The target is the TraK protein of Enterobacterales, in a sequence that may cover just one domain: MPTITAKVSDELLAYIDLVSGGNRSEYLRRCLEAGPGDLESGLKIVTNQLSDVNRKLDYLFDRASDADFGSLRDELKAITETLSGVTFPPAGQMMLHESLAIETLILLRSIAEPGKTKAAKAGVERNGYKVWEPKKER

The starting design is a 91-residue minibinder: SKKAARIARDKARLKRMAKRLEKNLKDPEKIKILIKFFKSVVEQLEGKRPDAEAAERLGSPAALELADAWEQFYNLNKAQLKIFKKILKKV

Predicted complex (target, then binder):
């Protein structure tokens, strides 16, 4: 089985250790096999949860009054519990996933045949995503 | 732009709802409960802030959509909090 190696930031390594439960190689292998689609799906799940909360808040906000406040209080409690259960990626989690993906792309592009790199970029664009390019500054 | 149109629509809607709430919500203790609730929502959203710079660098539609949704929710909830604080001062 071929091996690849990459340098990772201390923050990324700490995240990998946290989520892998100590099996870095298995975690990284699953990430590579799943690709960016798992991150995409997780982000859409959180966005949909926010949209659901927003829709409920609009409904309740529109109906708030002295006359109907009892049921409103119950719904506010339910919304608070829903919001606290929404798992946003921490600010560092998106950065850690981005760093792993970028390091992997750099390594793969450095060893892949130019035609395969070009085809992969075209595939990313066909699926509606932006092709990542390295910054030219240092 | 579509984002500017959405922001204008949200502002107009909030203004209309604020007028209704000023008429229908007079009990200061109920208003204080709503203020506490929206403070909690704003605090939770502040703690869950997406990395907007990473979203732009990645160029991911899903990451950009999440950052936009967070910004919309955050601004709307802050505006709602201001509305209830203003109503409380009037009662």
């Amino acid at each position: 089985m071929p091996t690849i190696t990459a340098k990772v930031s201390d923050e990324l390594l700490a995240y990998i250790d946290l989520v892998s439960g100590g099996n870095r190689s298995e975690y990284l292998r699953r990430c590579l096999e799943a690709g960016p689609g798992d991150l995409e799906s997780g982000l859409k799940i959180v966005t949909n949860q926010l949209s659901d909360v927003n829709r409920k808040l609009d409904y309740l906000f529109d109906r708030a009054s002295d006359a109907d406040f009892g049921s409103l209080r119950d719904e506010l409690k339910a919304i608070t519990e829903t919001l606290s259960g929404v798992t946003f990626p921490p600010a560092g989690q998106m950065m850690l996933h981005e760093s792993l993906a970028i390091e992997t792309l750099i390594l793969l592009r450095s060893i892949a045949e130019p035609g395969k790199t070009k085809a992969a970029k075209a595939g990313v664009e066909r699926n509606g995503y932006k092709v990542w390019e390295p910054k030219k500054e240092r | 732009s579509k984002k500017a149109a959405r922001i204008a629509r949200d502002k107009a809607r909030l203004k209309r709802m604020a007028k209704r709430l000023e008429k229908n919500l007079k009990d200061p203790e109920k208003i204080k409960i709503l203020i506490k609730f929206f403070k909690s929502v704003v605090e939770q959203l502040e703690g869950k802030r997406p990395d907007a710079e990473a979203a732009e660098r990645l160029g991911s539609p899903a990451a950009l959509e999440l950052a936009d949704a967070w910004e919309q929710f955050y601004n709307l909830n802050k505006a709602q909090l201001k509305i209830f604080k203003k109503i409380l001062k009037k009662v």

The site lies mostly along TraK's helices. Binder helix 1 meets target Asp58, Phe61 and Asp62. Helix 2 follows a hydrophobic strip from target Phe69 past Leu76, Ile79 and Leu83 to a loop bearing Phe88, while helix 3 runs along the target from Glu40 to Phe61. Every structure here is computed, and every gain, loss or lack of change is likewise an estimate, not a measurement. Each candidate mutates the binder and is compared with the incumbent, the best design up to that point.

Leu66 to Arg gives a predicted loss. The leucine, on helix 3, rests against target Val46 and Thr47, whereas the arginine variant cannot be placed on TraK with confidence. A long, charged side chain probably suits this largely nonpolar spot poorly.

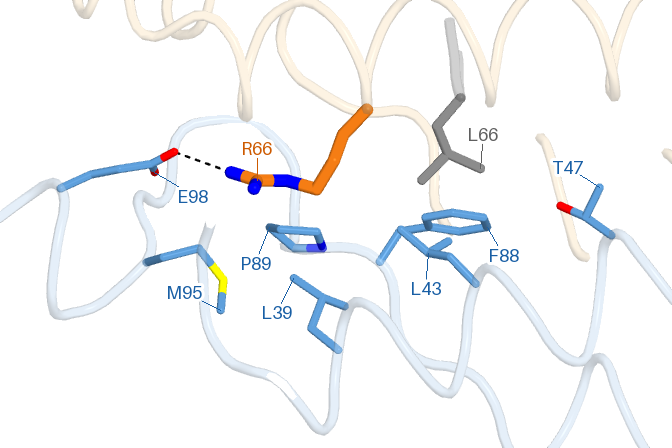
Leu66 to Arg near target Leu43, Thr47 and Phe88, with the old side chain in gray, the new one in orange and target residues in blue. Here and below, any dashes link polar atoms that lie close in one sampled model; a bond that most other predictions lack is treated as absent in the text.

With Ala62 to Tyr, the modelled interaction gets weaker. This helix 3 alanine fits against target Glu40, Leu43 and Lys44. No reliable arrangement emerges for the variant, which suggests too little room for an aromatic ring.

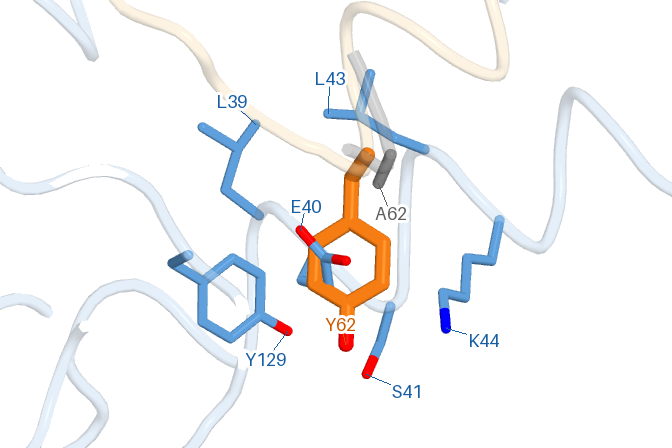
Ala62 to Tyr, laid onto the earlier design's pose, beside target Glu40, Leu43 and Lys44.

Gln44 to His brings a predicted gain and becomes the incumbent. On helix 2, the glutamine touches target Leu83 and hydrogen-bonds to the backbone of Ser84; histidine keeps only the Leu83 contact, so the local picture does not explain the gain. Elsewhere, binder Leu14, Leu34 and Phe38 now reach target Phe61, Leu72 and Leu57, respectively, so the binder may sit better as a whole.

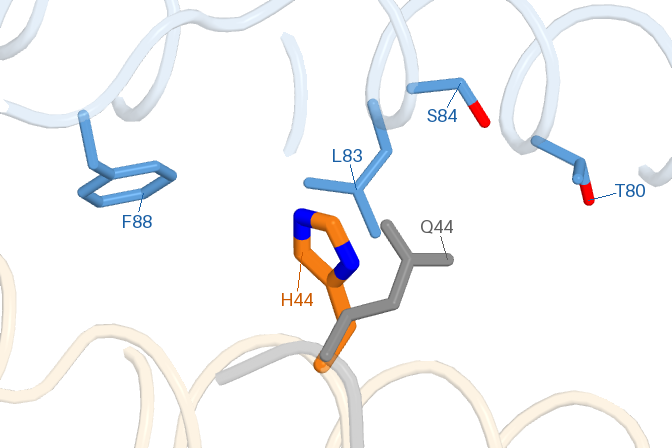
Gln44 to His beside target Leu83 and Ser84.

The candidate carrying Ala63 to Ile is expected to be a much weaker binder. The alanine, on helix 3, only grazes target Leu43 and Met94, yet its replacement leaves the complex uncertain. A branched side chain may crowd the interface or the binder's own helices.

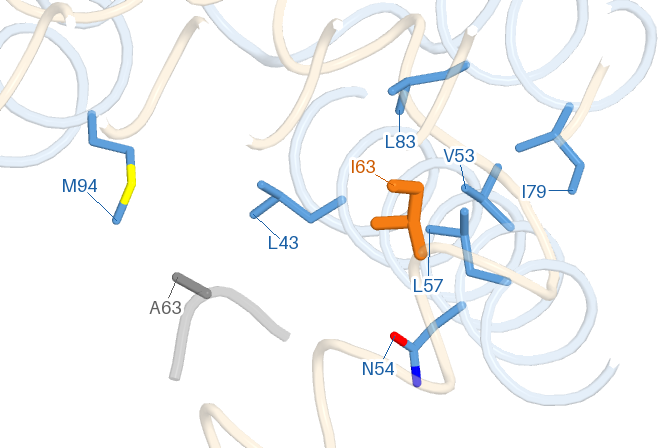
Ala63 to Ile, superimposed on the earlier design's pose, with target Leu43 and Met94.

Ala54 to Tyr produces a large predicted loss. This helix 2 alanine lies at the edge of contact with target Met94 and Glu98, and the tyrosine variant has no dependable placement. Crowding is again plausible: light contact need not mean spare room.

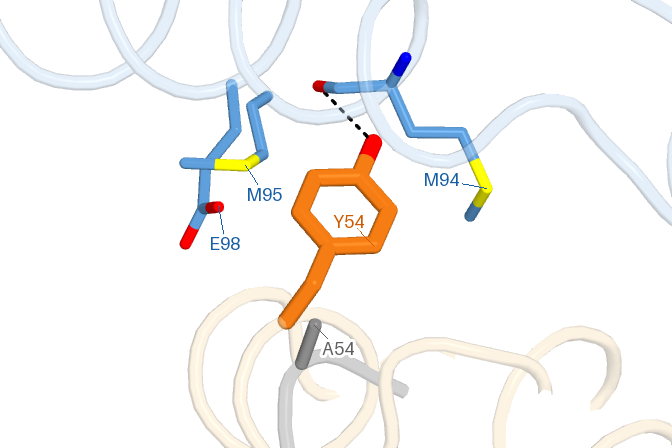
Ala54 to Tyr near target Met94, Met95 and Glu98.

When Lys48 to Met is paired with Gln80 to Arg, the modelled interaction gets stronger. On helix 2, the lysine touches target Phe88, and methionine adds Leu50 and Val86, a nonpolar cluster suited to its uncharged chain. On helix 3, the glutamine touches target Phe61. Arginine keeps that contact, lies against Leu57, hydrogen-bonds to Asn54 and forms a salt bridge with Asp58. Both changes make chemical sense, though their contributions cannot be separated here. They join His44 in the incumbent.

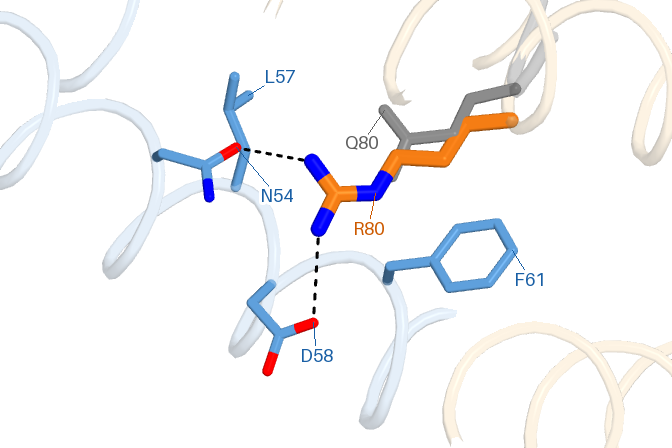
Gln80 to Arg among target Asn54, Leu57, Asp58 and Phe61.

Leu25 to Gln is expected to weaken binding. In the loop after helix 1, both side chains touch target Ser65, and glutamine adds a hydrogen bond to the backbone of Ala64. However, binder Lys30 loses its bond to the target's Ser65 backbone, and binder Pro61 leaves target Tyr129. The new bond may not repay those losses.

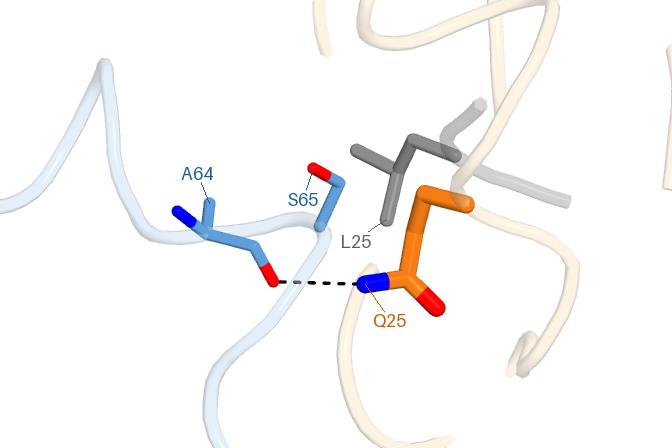
Leu25 to Gln beside target Ala64 and Ser65.

For Arg80 to Ala, the predicted loss is large. A methyl group cannot reproduce the arginine's contacts with target Asn54, Leu57, Asp58 and Phe61, and the variant finds no convincing position. Made alone, this mutation supports the view that Arg80 anchors helix 3.

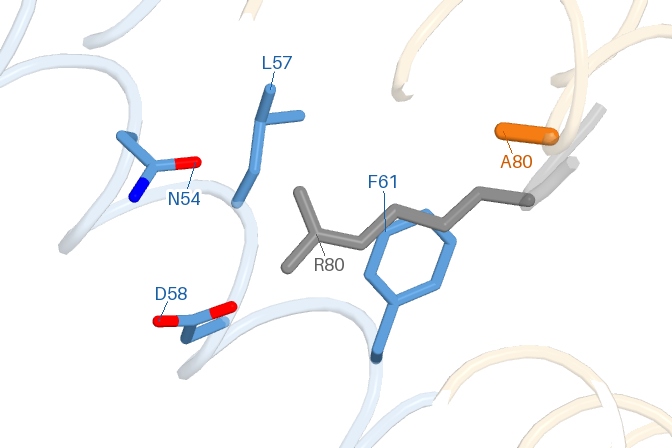
Arg80 to Ala facing target Asn54, Leu57, Asp58 and Phe61.

Together, Arg20 to Pro and Lys30 to Val weaken the modelled interaction. Position 20 gives up a salt bridge with target Asp62, and proline, lacking a backbone NH, may also disturb helix 1. On helix 2, valine still touches target Phe69 but loses the lysine's contact with Leu72 and its hydrogen bonds to the backbone of Ser65 and Ala67. Either mutation could be responsible.

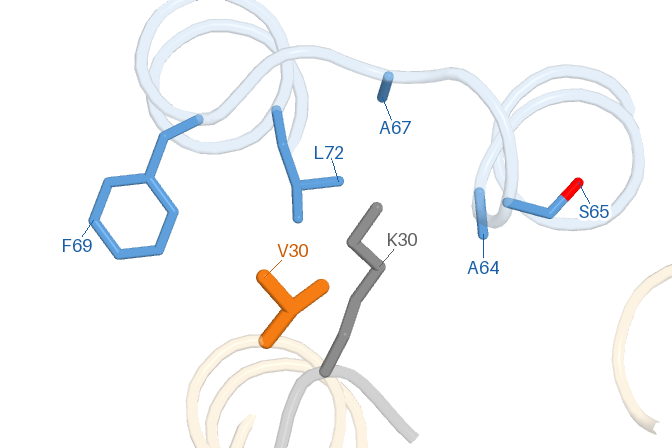
Lys30 to Val near target Ser65, Ala67, Phe69 and Leu72.

Ala62 to Thr with Arg80 to Glu comes out as a predicted loss. Threonine is accommodated against target Leu43 and Lys44, with a hydrogen bond to Glu40. Glutamate keeps contact with target Phe61 but puts a negative charge beside Asp58, where arginine makes a salt bridge. Repulsion is a likely cause, although the pair does not isolate it.

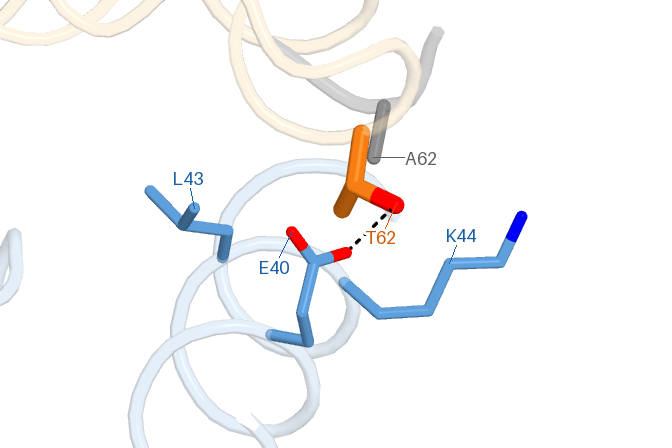
Ala62 to Thr beside target Glu40, Leu43 and Lys44.

Combining Lys30 to Ile with Leu76 to His is expected to make a weaker binder. Like valine, isoleucine retains target Phe69 but has no side-chain donor for the nearby backbone. Binder position 76, on helix 3, barely reaches target Asn54 either way, and histidine only brushes Asp58. The missing lysine bonds offer the simpler explanation, without excluding a cost from histidine.

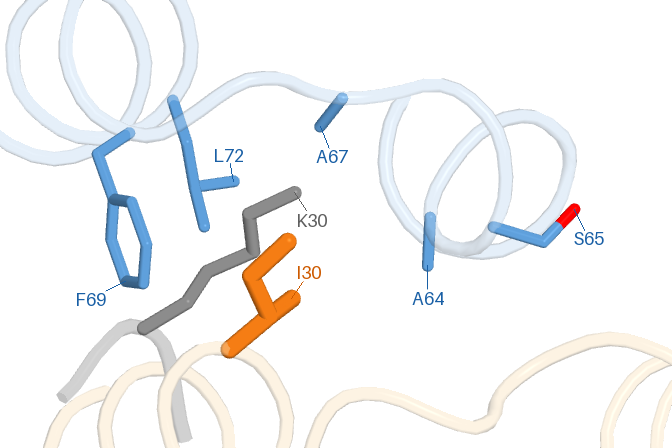
Lys30 to Ile near target Ser65, Ala67, Phe69 and Leu72.

The modelled interaction gets much weaker with Leu21 to Val and Pro61 to Arg. On helix 1, the shorter valine nearly loses target Phe61, and binder Leu14 loses it too. On helix 3, arginine exchanges the proline's packing against target Tyr129 for a hydrogen bond. Looser packing at two separate places may account for the size of the loss.

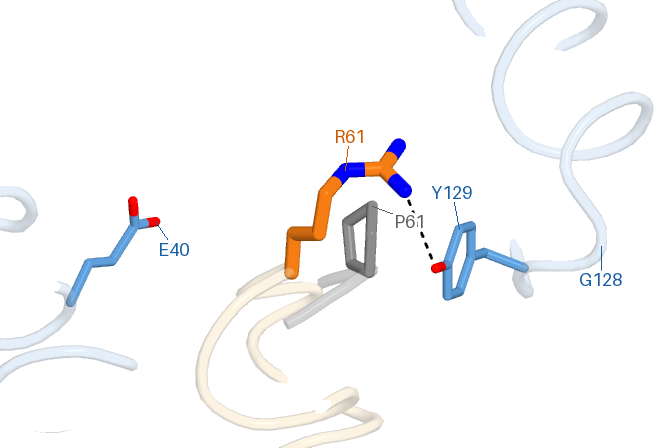
Pro61 to Arg near target Glu40, Gly128 and Tyr129.

Arg13 to Leu, together with Leu21 to Val, yields a predicted loss. Leucine cannot keep the arginine's salt bridge to target Asp58, and valine, no longer reaching Phe61, makes no consistent target contact. Helix 1 thus gives up both a charge pair and nonpolar packing, and either could matter.

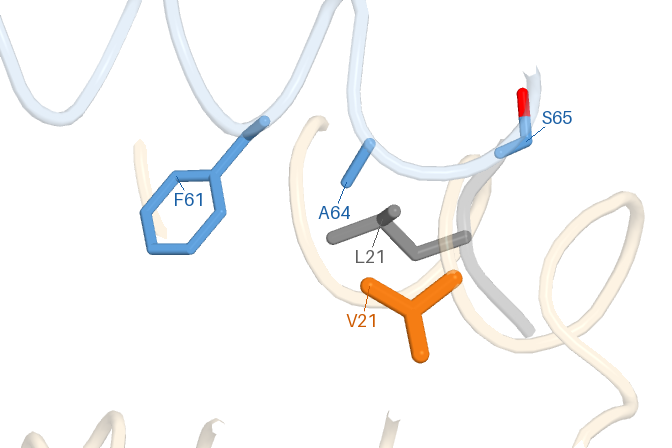
Leu21 to Val near target Phe61, Ala64 and Ser65.

After His44 to Glu, the modelled interaction is weaker. In the incumbent, histidine both touches target Leu83 and hydrogen-bonds to its backbone. Glutamate keeps the contact without the bond, and binder Met48 loses target Leu50. Histidine and glutamine can donate a hydrogen bond to a backbone carbonyl, whereas charged glutamate cannot, which may explain the result.

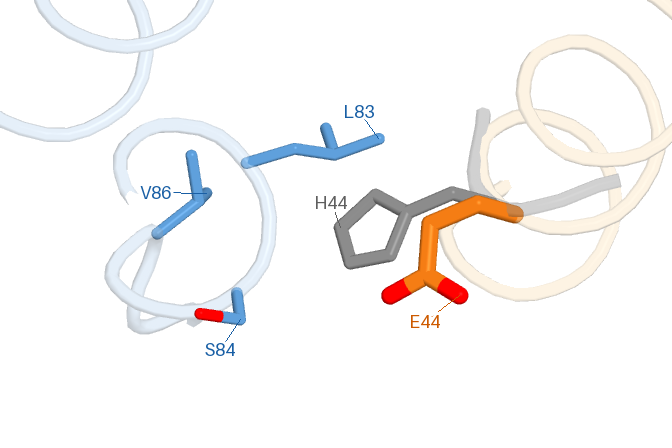
His44 to Glu beside target Leu83, Ser84 and Val86.

Asn24 to Tyr with Phe37 to Leu leaves predicted binding about the same, and the incumbent stays. Position 24, ending helix 1, only skims target Ser65 with either residue. On helix 2, leucine reaches the same target residues as phenylalanine: Leu57, Leu60, Leu76 and Ile79. This patch seems to accept nonpolar bulk without requiring a ring.

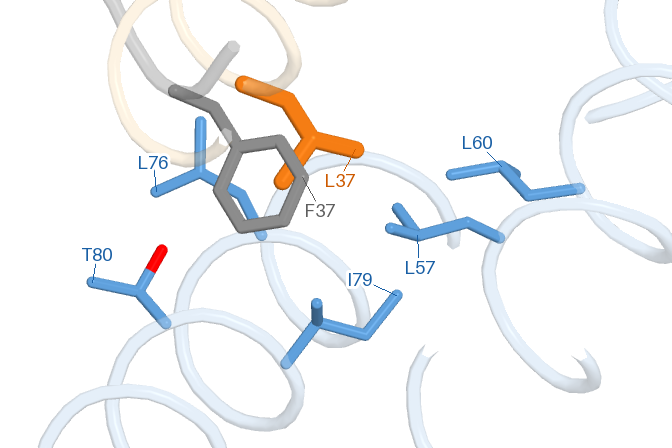
Phe37 to Leu among target Leu57, Leu60, Leu76 and Ile79.

Val41 to Tyr registers as a predicted loss. The helix 2 valine touches target Leu57, and tyrosine adds Val53 and Leu83. Yet binder Phe37 and Phe38 both lose target Leu60, so the ring may make its contacts at its neighbours' expense.

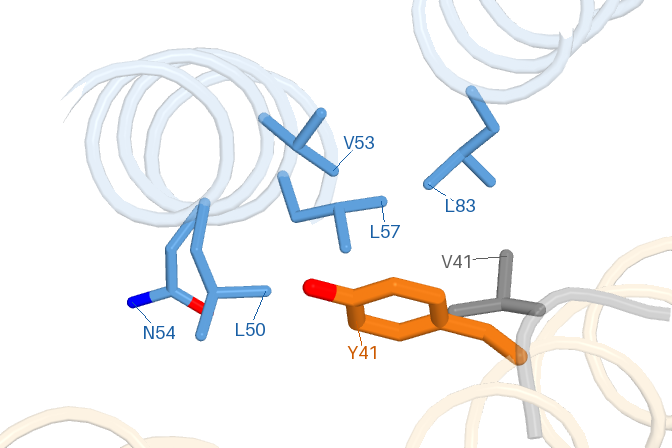
Val41 to Tyr among target Val53, Leu57 and Leu83.

The candidate with Ile33 to Tyr and Leu66 to Ala is expected to be a stronger binder, and both mutations are kept. On helix 2, isoleucine touches only target Phe69, while the tyrosine ring also spans Arg73 and Leu76. At binder position 66, alanine gives up target Val46, retains Phe88, gains Leu43 and hydrogen-bonds through its backbone to Thr47. Binder Asp51 and Ala52 also reach target Phe88, and binder Ala54 meets target Ala91. Added bulk at one site and less at another may allow a closer fit, but neither mutation can be credited alone.

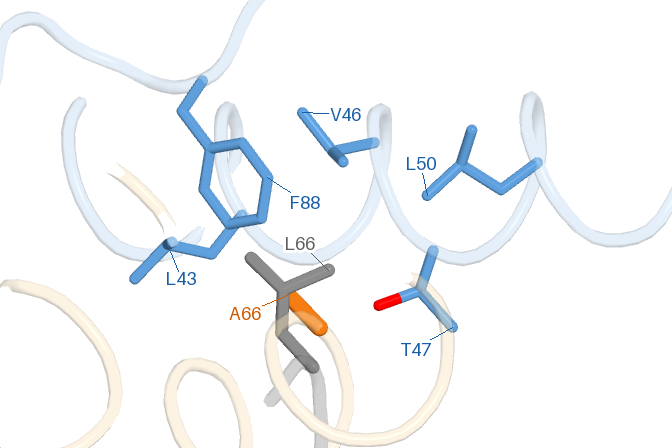
Leu66 to Ala near target Leu43, Val46, Thr47 and Phe88.

Met17 to Tyr plus Glu29 to Gln is predicted to be roughly neutral and is not carried forward. On helix 1, tyrosine covers target Phe61 and Asp62 as methionine does. Position 29, on helix 2, scarcely reaches target Phe69 with or without its charge.

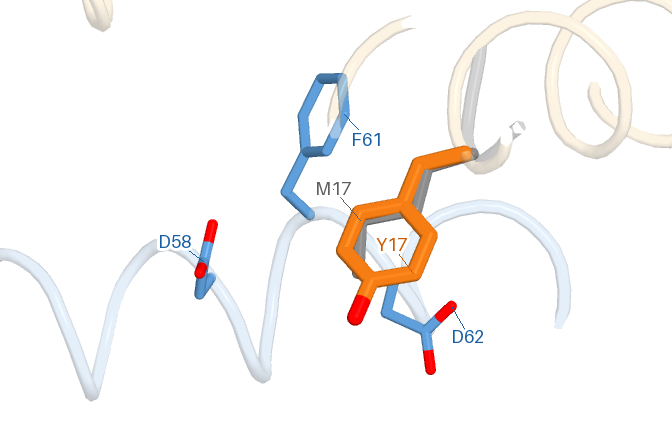
Met17 to Tyr beside target Asp58, Phe61 and Asp62.

The best design overall carries Ile33 to Tyr, Gln44 to His, Lys48 to Met, Leu66 to Ala and Gln80 to Arg. It is expected to be a much stronger binder than the start, and its interface is modelled with confidence.

Its sequence is: SKKAARIARDKARLKRMAKRLEKNLKDPEKIKYLIKFFKSVVEHLEGMRPDAEAAERLGSPAALEAADAWEQFYNLNKARLKIFKKILKKV

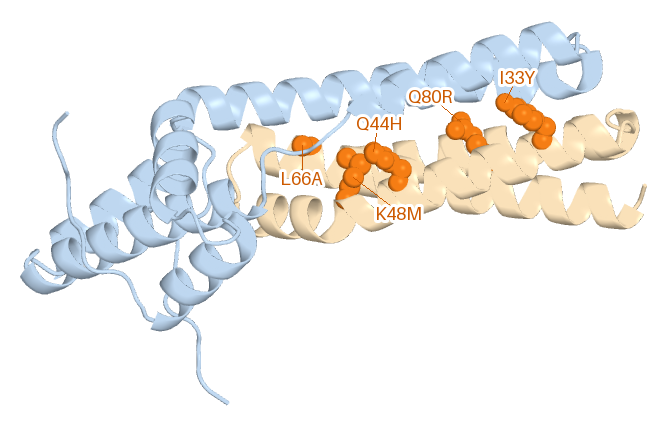
The final complex, with TraK in pale blue, the binder in pale orange and side chains that differ from the start as orange spheres.

Against TraK, the predictions favor close nonpolar packing supported by well-placed polar groups. Around target Phe61, that means hydrophobic side chains at binder positions 14, 17, 21, 83 and 84, with arginines at 80 and 13 facing target Asp58 and one at 20 facing Asp62. Of these, Arg80 has the most direct support. Along helix 2, the favored set is Lys30 and His44 for hydrogen bonds to the target backbone, Tyr33 over target Phe69, phenylalanine or leucine at 37, a compact valine at 41, and Met48 beside target Phe88. Several of these preferences rest on paired mutations or on contacts alone.

The predictions also favor small residues at binder positions 54, 62 and 63, and alanine at 66 when accompanied by Tyr33. They argue against added bulk at 41, 54, 62 or 63, arginine at 66, glutamine at 25, negative charge at 44 or 80, and replacing the anchoring arginines or Lys30 with nonpolar side chains.